Mutations in a minibinder against an Arabis nemorensis leucine-rich repeat protein

The target was the leucine-rich repeat-containing N-terminal plant-type domain-containing protein of Arabis nemorensis.

Target sequence, possibly a single domain: MELVGSVFTMYKTIDVSRNKLEGDIPESIGSLKELIVLNMSNNAFTGRIPQSLANLTNLQSLDLSQNRLSGEIPPQLGKLTFIERMNFSYNRLEGPIPQGT

Starting minibinder, 71 residues: MKEFELGKLKVFKYYEDGIPTLDLRNKKDLSKRMIIHLTDYVDVDKAKELEKYFKENPDLYKVVLELIVPQ

Structure prediction before any mutation:
Amino acid sequence: MELVGSVFTMYKTIDVSRNKLEGDIPESIGSLKELIVLNMSNNAFTGRIPQSLANLTNLQSLDLSQNRLSGEIPPQLGKLTFIERMNFSYNRLEGPIPQGT
Amino acid sequence: MKEFELGKLKVFKYYEDGIPTLDLRNKKDLSKRMIIHLTDYVDVDKAKELEKYFKENPDLYKVVLELIVPQ
């Protein structure tokens, strides 16, 4: 690997919104460390919000609204220091909104 | 806009506000789709280039398959 600049990023955003996706959000989503924007809104995702989303330390915008997600929002999401927008509305979620934003 | 296929994916490549963009869809269910905004220097316009891109980004390819390609 040659050092060519200060940033070696290959992707910035993933948008799967307004589809008919179902099932769990995969834990593997948390391996995409380069993501700035993740929009998974307006689908039929079920299950819990994966804790691995807290690994996306560059994330500035996270939209999981309008799904069927359940359980609590992982408190670790409060550690996302660059986050500017988090939207969890219109789900089956319980418990507190993460602190630290 | 470029259009091609790779495996179980139907792919549209275009620019959105100057940003190279992949619209990836399940070939057998085009309603299962994912939009990926790439960095400006990434050039993917045909299947061979996308295959190389996914080999360089295996975690991304895994997520694509898990989300939009049925098991």

Nothing was measured in the laboratory: every structure was predicted, and every effect was judged from the modelled interface.

The first candidate carried the binder mutation H37W. It was predicted to hurt binding relative to the starting design, which served as the initial template. H37, in the binder's fourth strand, formed backbone hydrogen bonds with target K12 and T13 and rested against T13. Tryptophan kept these contacts and also reached target D15, but binder Y41 lost its hydrogen bond to the backbone of target T9. The bulky indole may have disturbed the neighbouring loop, and the mutation was not kept.

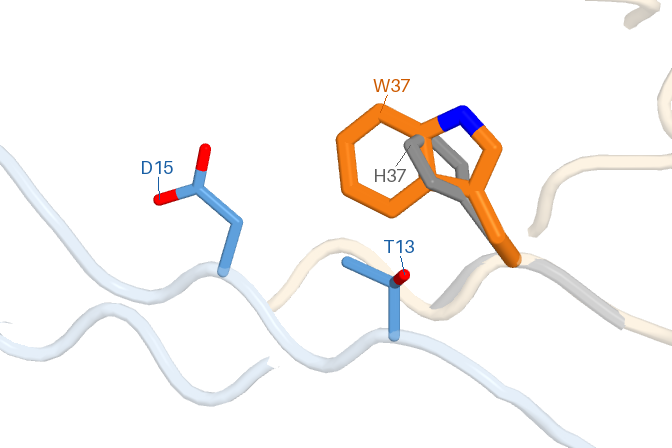
Binder H37W beside target T13 and D15, with the old side chain in gray, the new one in orange and target residues in blue. The close-ups each come from a single predicted structure, whose polar contacts are dashed; the description keeps to bonds found in a majority of the models.

It seemed that L38F, one position along the strand, left predicted affinity for the target higher. The leucine had only grazed target M10 and Y11, whereas phenylalanine settled against Y11. Binder T39 lost its packing against target T9 and M10, and binder Y41 its hydrogen bond to the T9 backbone. Bringing a broad aromatic ring against the tyrosine apparently outweighed those losses, and this candidate became the template.

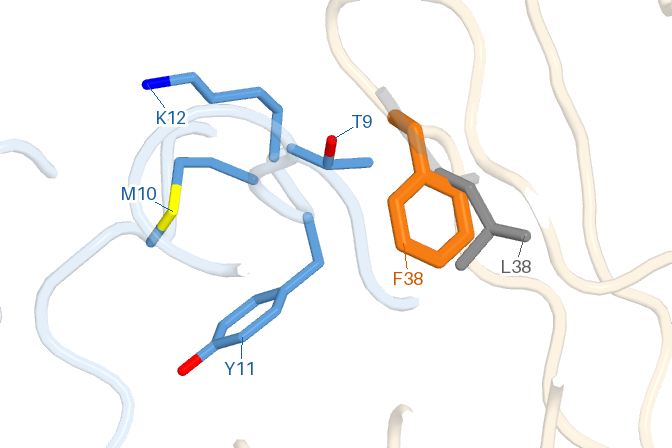
Binder L38F with target T9, M10, Y11 and K12.

Consider next I36T, which tended to worsen modelled binding. Both isoleucine and threonine at this strand position lay against target Y11, and binder H37 even gained hydrogen bonding to target T13, so the contacts alone did not explain the result. Threonine shares the beta branching of isoleucine but is smaller and more polar, and it may have offered the tyrosine a poorer nonpolar surface. The template retained I36.

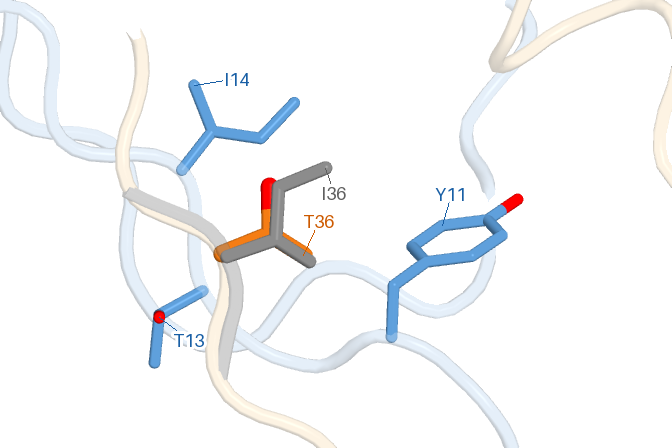
Binder I36T with target Y11, T13 and I14.

The pair F38Q and K52R was predicted, relative to the template, to be detrimental to binding. Glutamine gave up the ring's contact with target Y11 and merely brushed M10, while binder T39 lost a backbone hydrogen bond with target M10. Position 52, in the binder's first helix, made no lasting contact as either lysine or arginine. Loss of the aromatic ring was the likelier cause, although the mutations were not separated, and neither was kept.

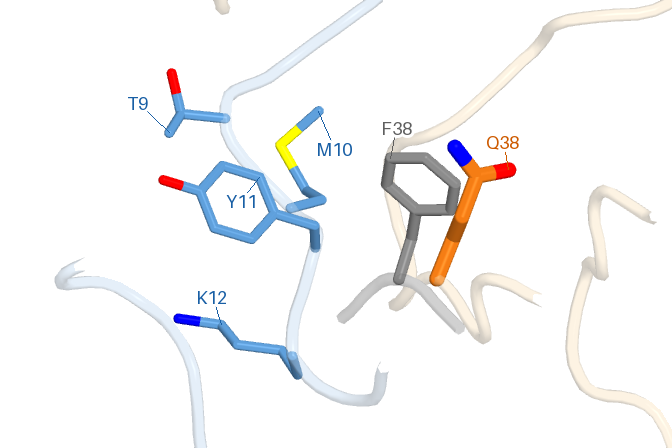
Binder F38Q with target T9, M10, Y11 and K12.

The next candidate combined F38L with E56D. It hurt predicted binding. The restored leucine again made only glancing contact with target M10 and Y11, and neither acidic residue at binder position 56, in the first helix, steadily engaged the target. Binder T39 regained packing against target T9 and M10 but lost its backbone pairing with M10, while binder Y53 gained a hydrogen bond to the M10 backbone. With allowance for E56D, this suggested that hydrophobicity at position 38 could not replace the reach of a ring. The template was unchanged.

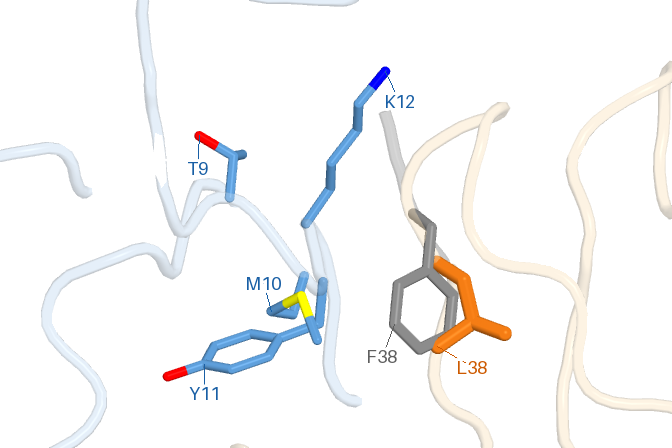
Binder F38L with target T9, M10, Y11 and K12.

It appeared that I36Q together with H37S left computed affinity much lower. Glutamine at binder position 36 abandoned target Y11 and only skimmed T13 and I14. Serine preserved the histidine's backbone bonds to target K12 and T13, along with its contact with T13. Intact backbone pairing was thus not sufficient. Lost nonpolar contact with the tyrosine plausibly contributed, but the smaller side chain at position 37 may also have mattered. Both mutations were discarded.

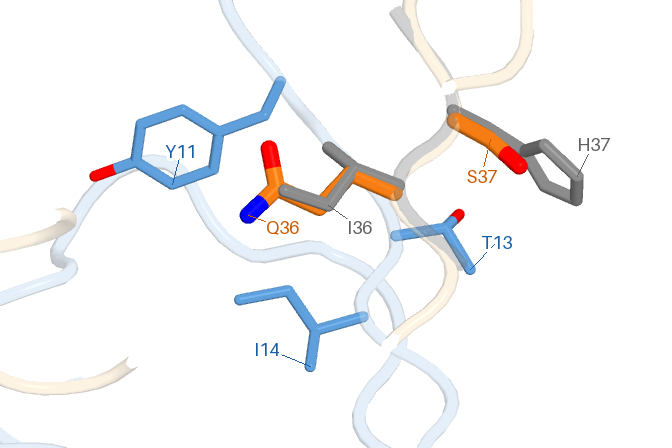
Binder I36Q and H37S with target Y11, T13 and I14.

Consider R33Q with K62Y, a combination that tended to weaken predicted binding. Binder position 33, in the fourth strand, kept its backbone hydrogen bond to target N19. Position 62, in the second helix, still leaned on target S28, and binder T39 gained a hydrogen bond to the backbone of target M10. These contacts gave no clear reason for the decline. Each mutation removed a positive charge, but neither could be singled out, and neither was carried forward.

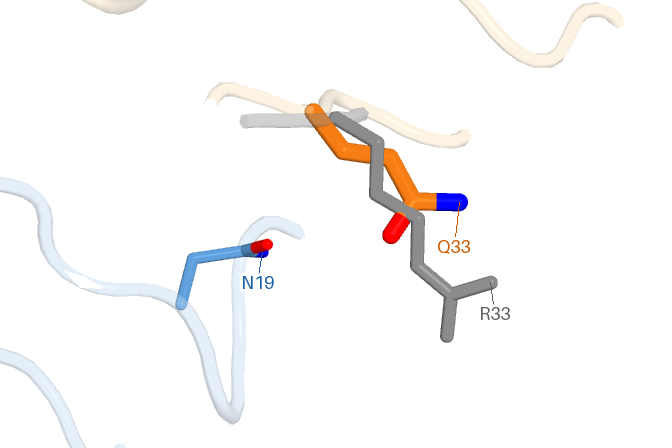
Binder R33Q with target N19.

H37K and T39D together were expected, relative to the template, to be beneficial for binding. Lysine maintained the backbone pairing with target K12 and T13 and still lay along T13. In the binder loop after the strand, aspartate kept the threonine's backbone bond with target M10 and its contact with K12, and added another hydrogen bond to the M10 backbone. A carboxylate is a good hydrogen bond acceptor and may also have complemented the positive charge of target K12. The gain could be assigned only to the pair, which joined L38F in the new template.

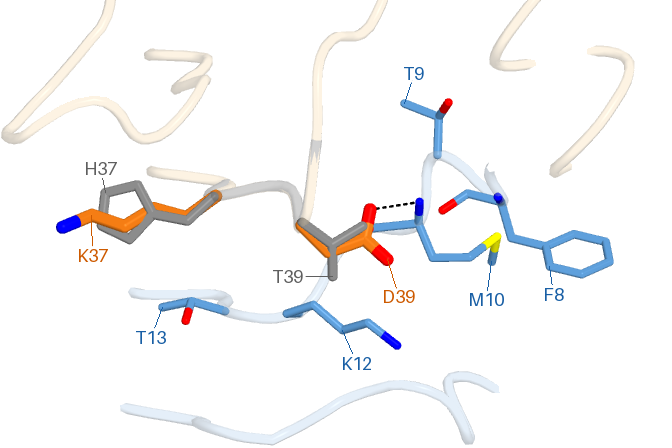
Binder H37K and T39D with target F8, T9, M10, K12 and T13.

The following candidate carried K32L, early in the binder's fourth strand. It did not appreciably change predicted binding. Lysine and leucine both rested against target L21, which suggested that the aliphatic stem of lysine already supplied the nonpolar contact available there. The template retained K32.

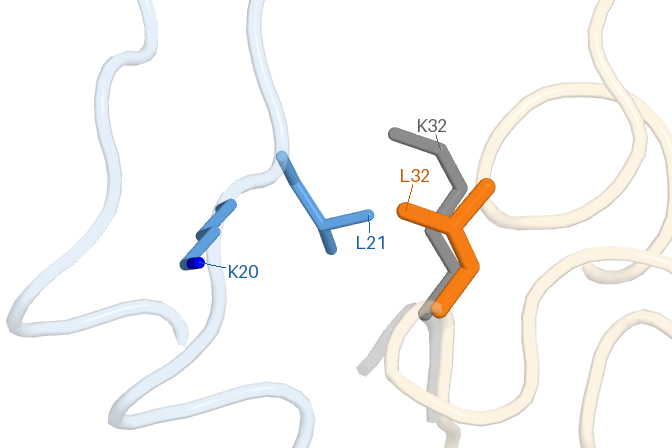
Binder K32L with target K20 and L21.

It seemed that F38R left modelled affinity far lower. In the current template, phenylalanine nestled against target T9, M10 and Y11, whereas arginine scarcely reached Y11 and K12. The losses spread along the binder: I36 no longer met target Y11, D39 lost its backbone pairing with target M10, and Y41 lost its backbone bond to target T9. The ring thus appeared to seat both strand and loop, a role that a flexible, charged side chain filled poorly. F38 was retained.

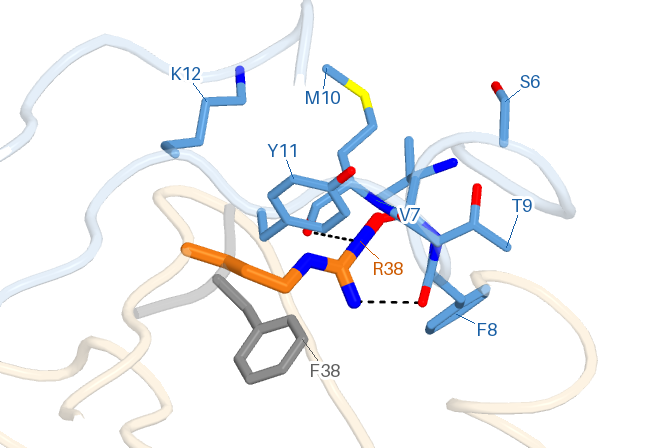
Binder F38R with the target segment from S6 to K12.

Consider I35E, which tended to leave predicted binding alone. This binder strand residue paired with target D15 through the backbone, and glutamate preserved that bond while placing its negative charge near the aspartate. Any repulsion apparently cost little, perhaps because solvent screened the charges. The mutation was not adopted.

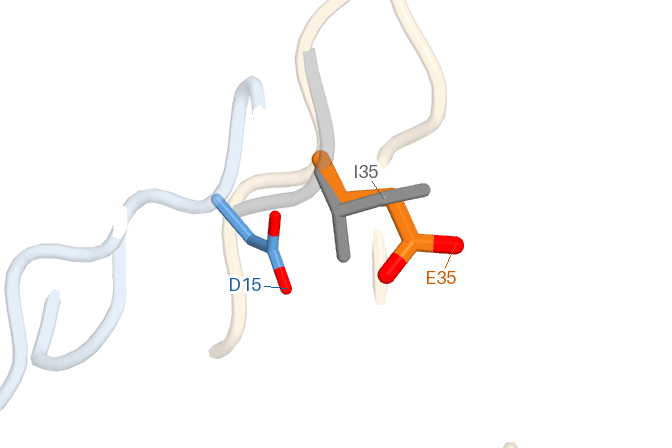
Binder I35E with target D15.

L67Y was predicted, relative to the template, to be strongly detrimental to binding. From the binder's second helix, leucine sat against a hydrophobic patch formed by target P26, M40 and F45, and tyrosine contacted the same residues. Elsewhere, binder K32 lost contact with target L21, and binder R33 gained a hydrogen bond to the backbone of target S17. These shifts did not readily explain so large a decline, but a longer, rigid ring with a polar hydroxyl may have fitted the patch badly. L67 stayed.

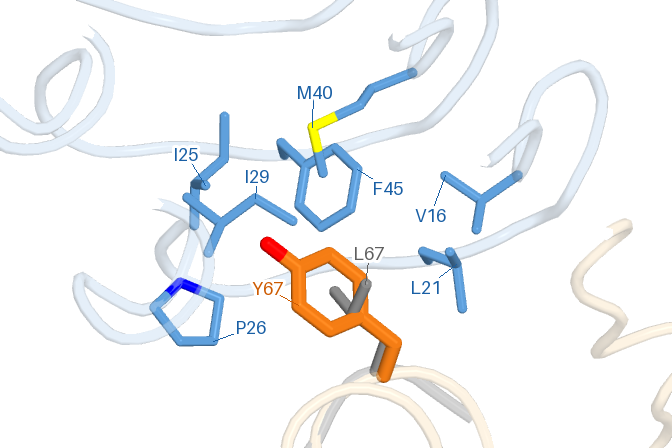
Binder L67Y among target residues including L21, P26, M40 and F45.

R33Q was then examined alone. It made no clear difference to computed binding. The hydrogen bond to target N19 came from the binder's backbone and survived the exchange of side chains. This pointed toward K62Y, or the combination, as the source of the earlier decline, although the template had changed in between. Arginine was retained.

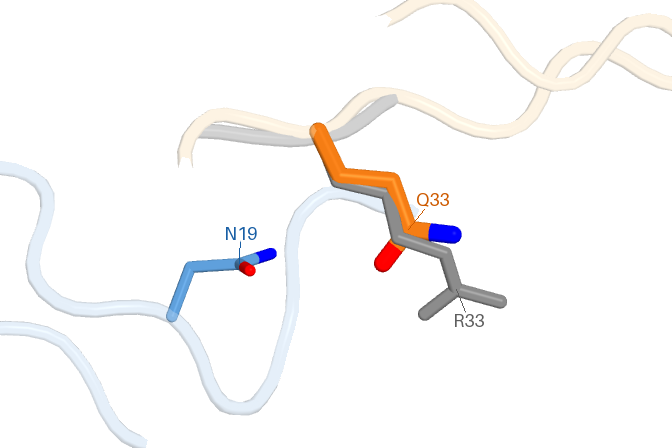
The single binder mutation R33Q with target N19.

It appeared that D59E left predicted affinity about where it was. Aspartate, in the binder's second helix, had touched target S31. Glutamate, longer by one methylene group, kept that contact, reached target L32 and formed a hydrogen bond with target Y11. The added contacts brought no evident benefit, possibly because ordering and partly desolvating a flexible, charged side chain offset them. The template kept D59.

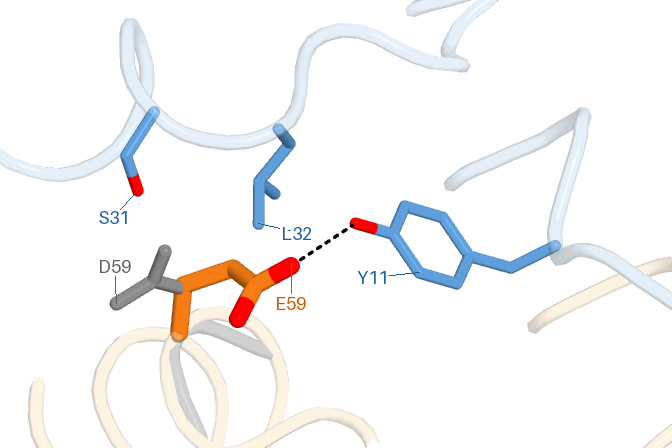
Binder D59E with target Y11, S31 and L32.

Consider I36Q by itself, which tended to worsen modelled binding. Glutamine again traded contact with target Y11 for a marginal approach to T13 and I14. In the binder loop, D39 lost its hydrogen bonds to target M10, and Y41 its backbone bond to target T9. As with threonine, a polar side chain seemed a poor substitute beside the tyrosine. The decline was smaller than when H37S accompanied it, though on a different template, and I36 was retained.

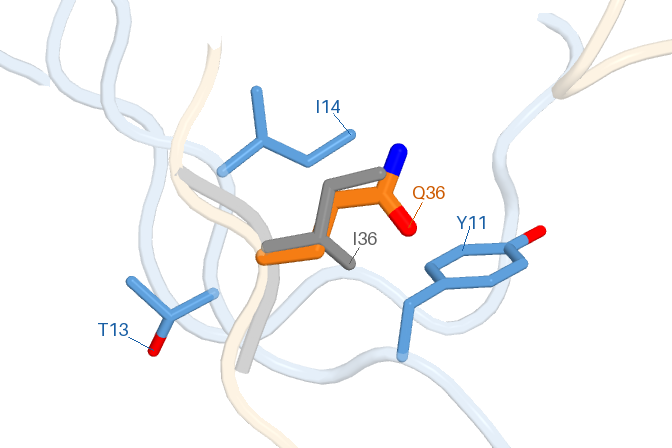
Binder I36Q with target Y11, T13 and I14.

D40L with I68V was expected, relative to the template, to be detrimental to binding. In the binder loop, aspartate had lightly brushed target T9, and leucine made similarly faint contact with V7, F8 and T9. In the second helix, shortening isoleucine to valine removed a tenuous contact with target L21. Such peripheral changes did not clearly explain the result, although the leucine may have been left with little to bury itself against. Neither mutation was kept.

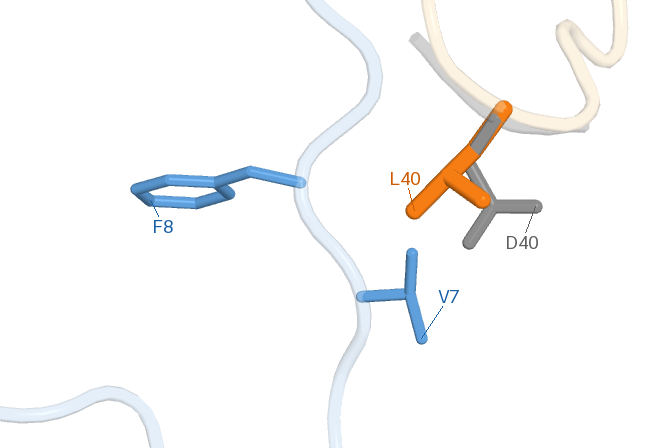
Binder D40L with target V7 and F8.

Another candidate combined I36L with L67A. It hurt predicted binding severely. Leucine at binder position 36 met target I14 instead of Y11, while alanine at position 67 lost target M40 and F45 and only grazed L21 and P26. Binder Y53 and I68 gained contacts with target Y11 and L21, respectively, but binder D39 lost a hydrogen bond to the target M10 backbone. Leaving the hydrophobic patch unfilled was a plausible cause, though it could not be separated from the change at position 36. Both mutations were discarded.

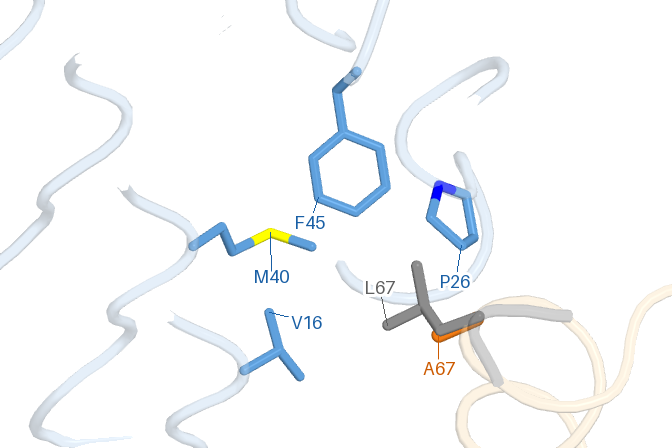
Binder L67A with target V16, P26, M40 and F45.

The best design overall carried H37K, L38F and T39D. It was predicted to bind far better than the starting design, and its interface was modelled with confidence.

Final sequence: MKEFELGKLKVFKYYEDGIPTLDLRNKKDLSKRMIIKFDDYVDVDKAKELEKYFKENPDLYKVVLELIVPQ

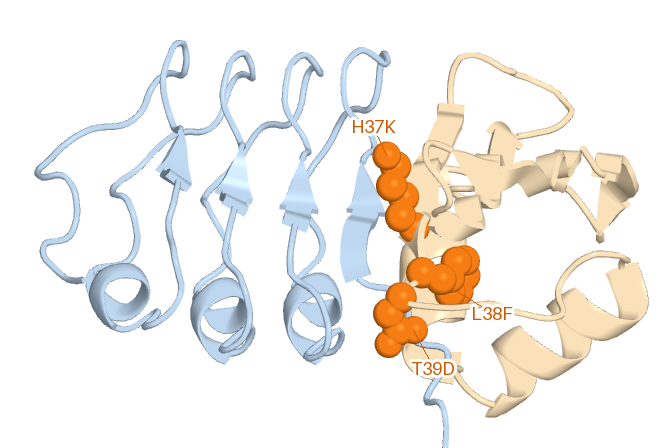
The whole final complex, with the target in pale blue, the binder in pale orange and the side chains changed by H37K, L38F and T39D as orange spheres.

Taken together, the predictions favored a binder that paired a strand with target K12, T13 and D15 through the backbone of positions 35 and 37, and placed nonpolar side chains against target Y11. Phenylalanine at binder position 38 fared better than leucine, glutamine or arginine, and isoleucine at 36 better than threonine or glutamine. Lysine at 37 and aspartate at 39 were favored as a pair, with the aspartate bonding to the target M10 backbone beside K12. On the second helix, the predictions favored a medium-sized aliphatic residue, L67, against target P26, M40 and F45. Binder M34, L60 and V63 supplied further nonpolar contacts but were never varied.

The predictions most strongly disfavored arginine at binder position 38, tyrosine at 67, and the pairs I36Q with H37S and I36L with L67A; tryptophan at 37 carried a smaller penalty. Positions 32, 33, 35 and 59 tolerated the single substitutions tried, without gain. Extra contacts alone did not reliably raise predicted affinity, which appeared to depend more on a close fit at target Y11 and at the hydrophobic patch.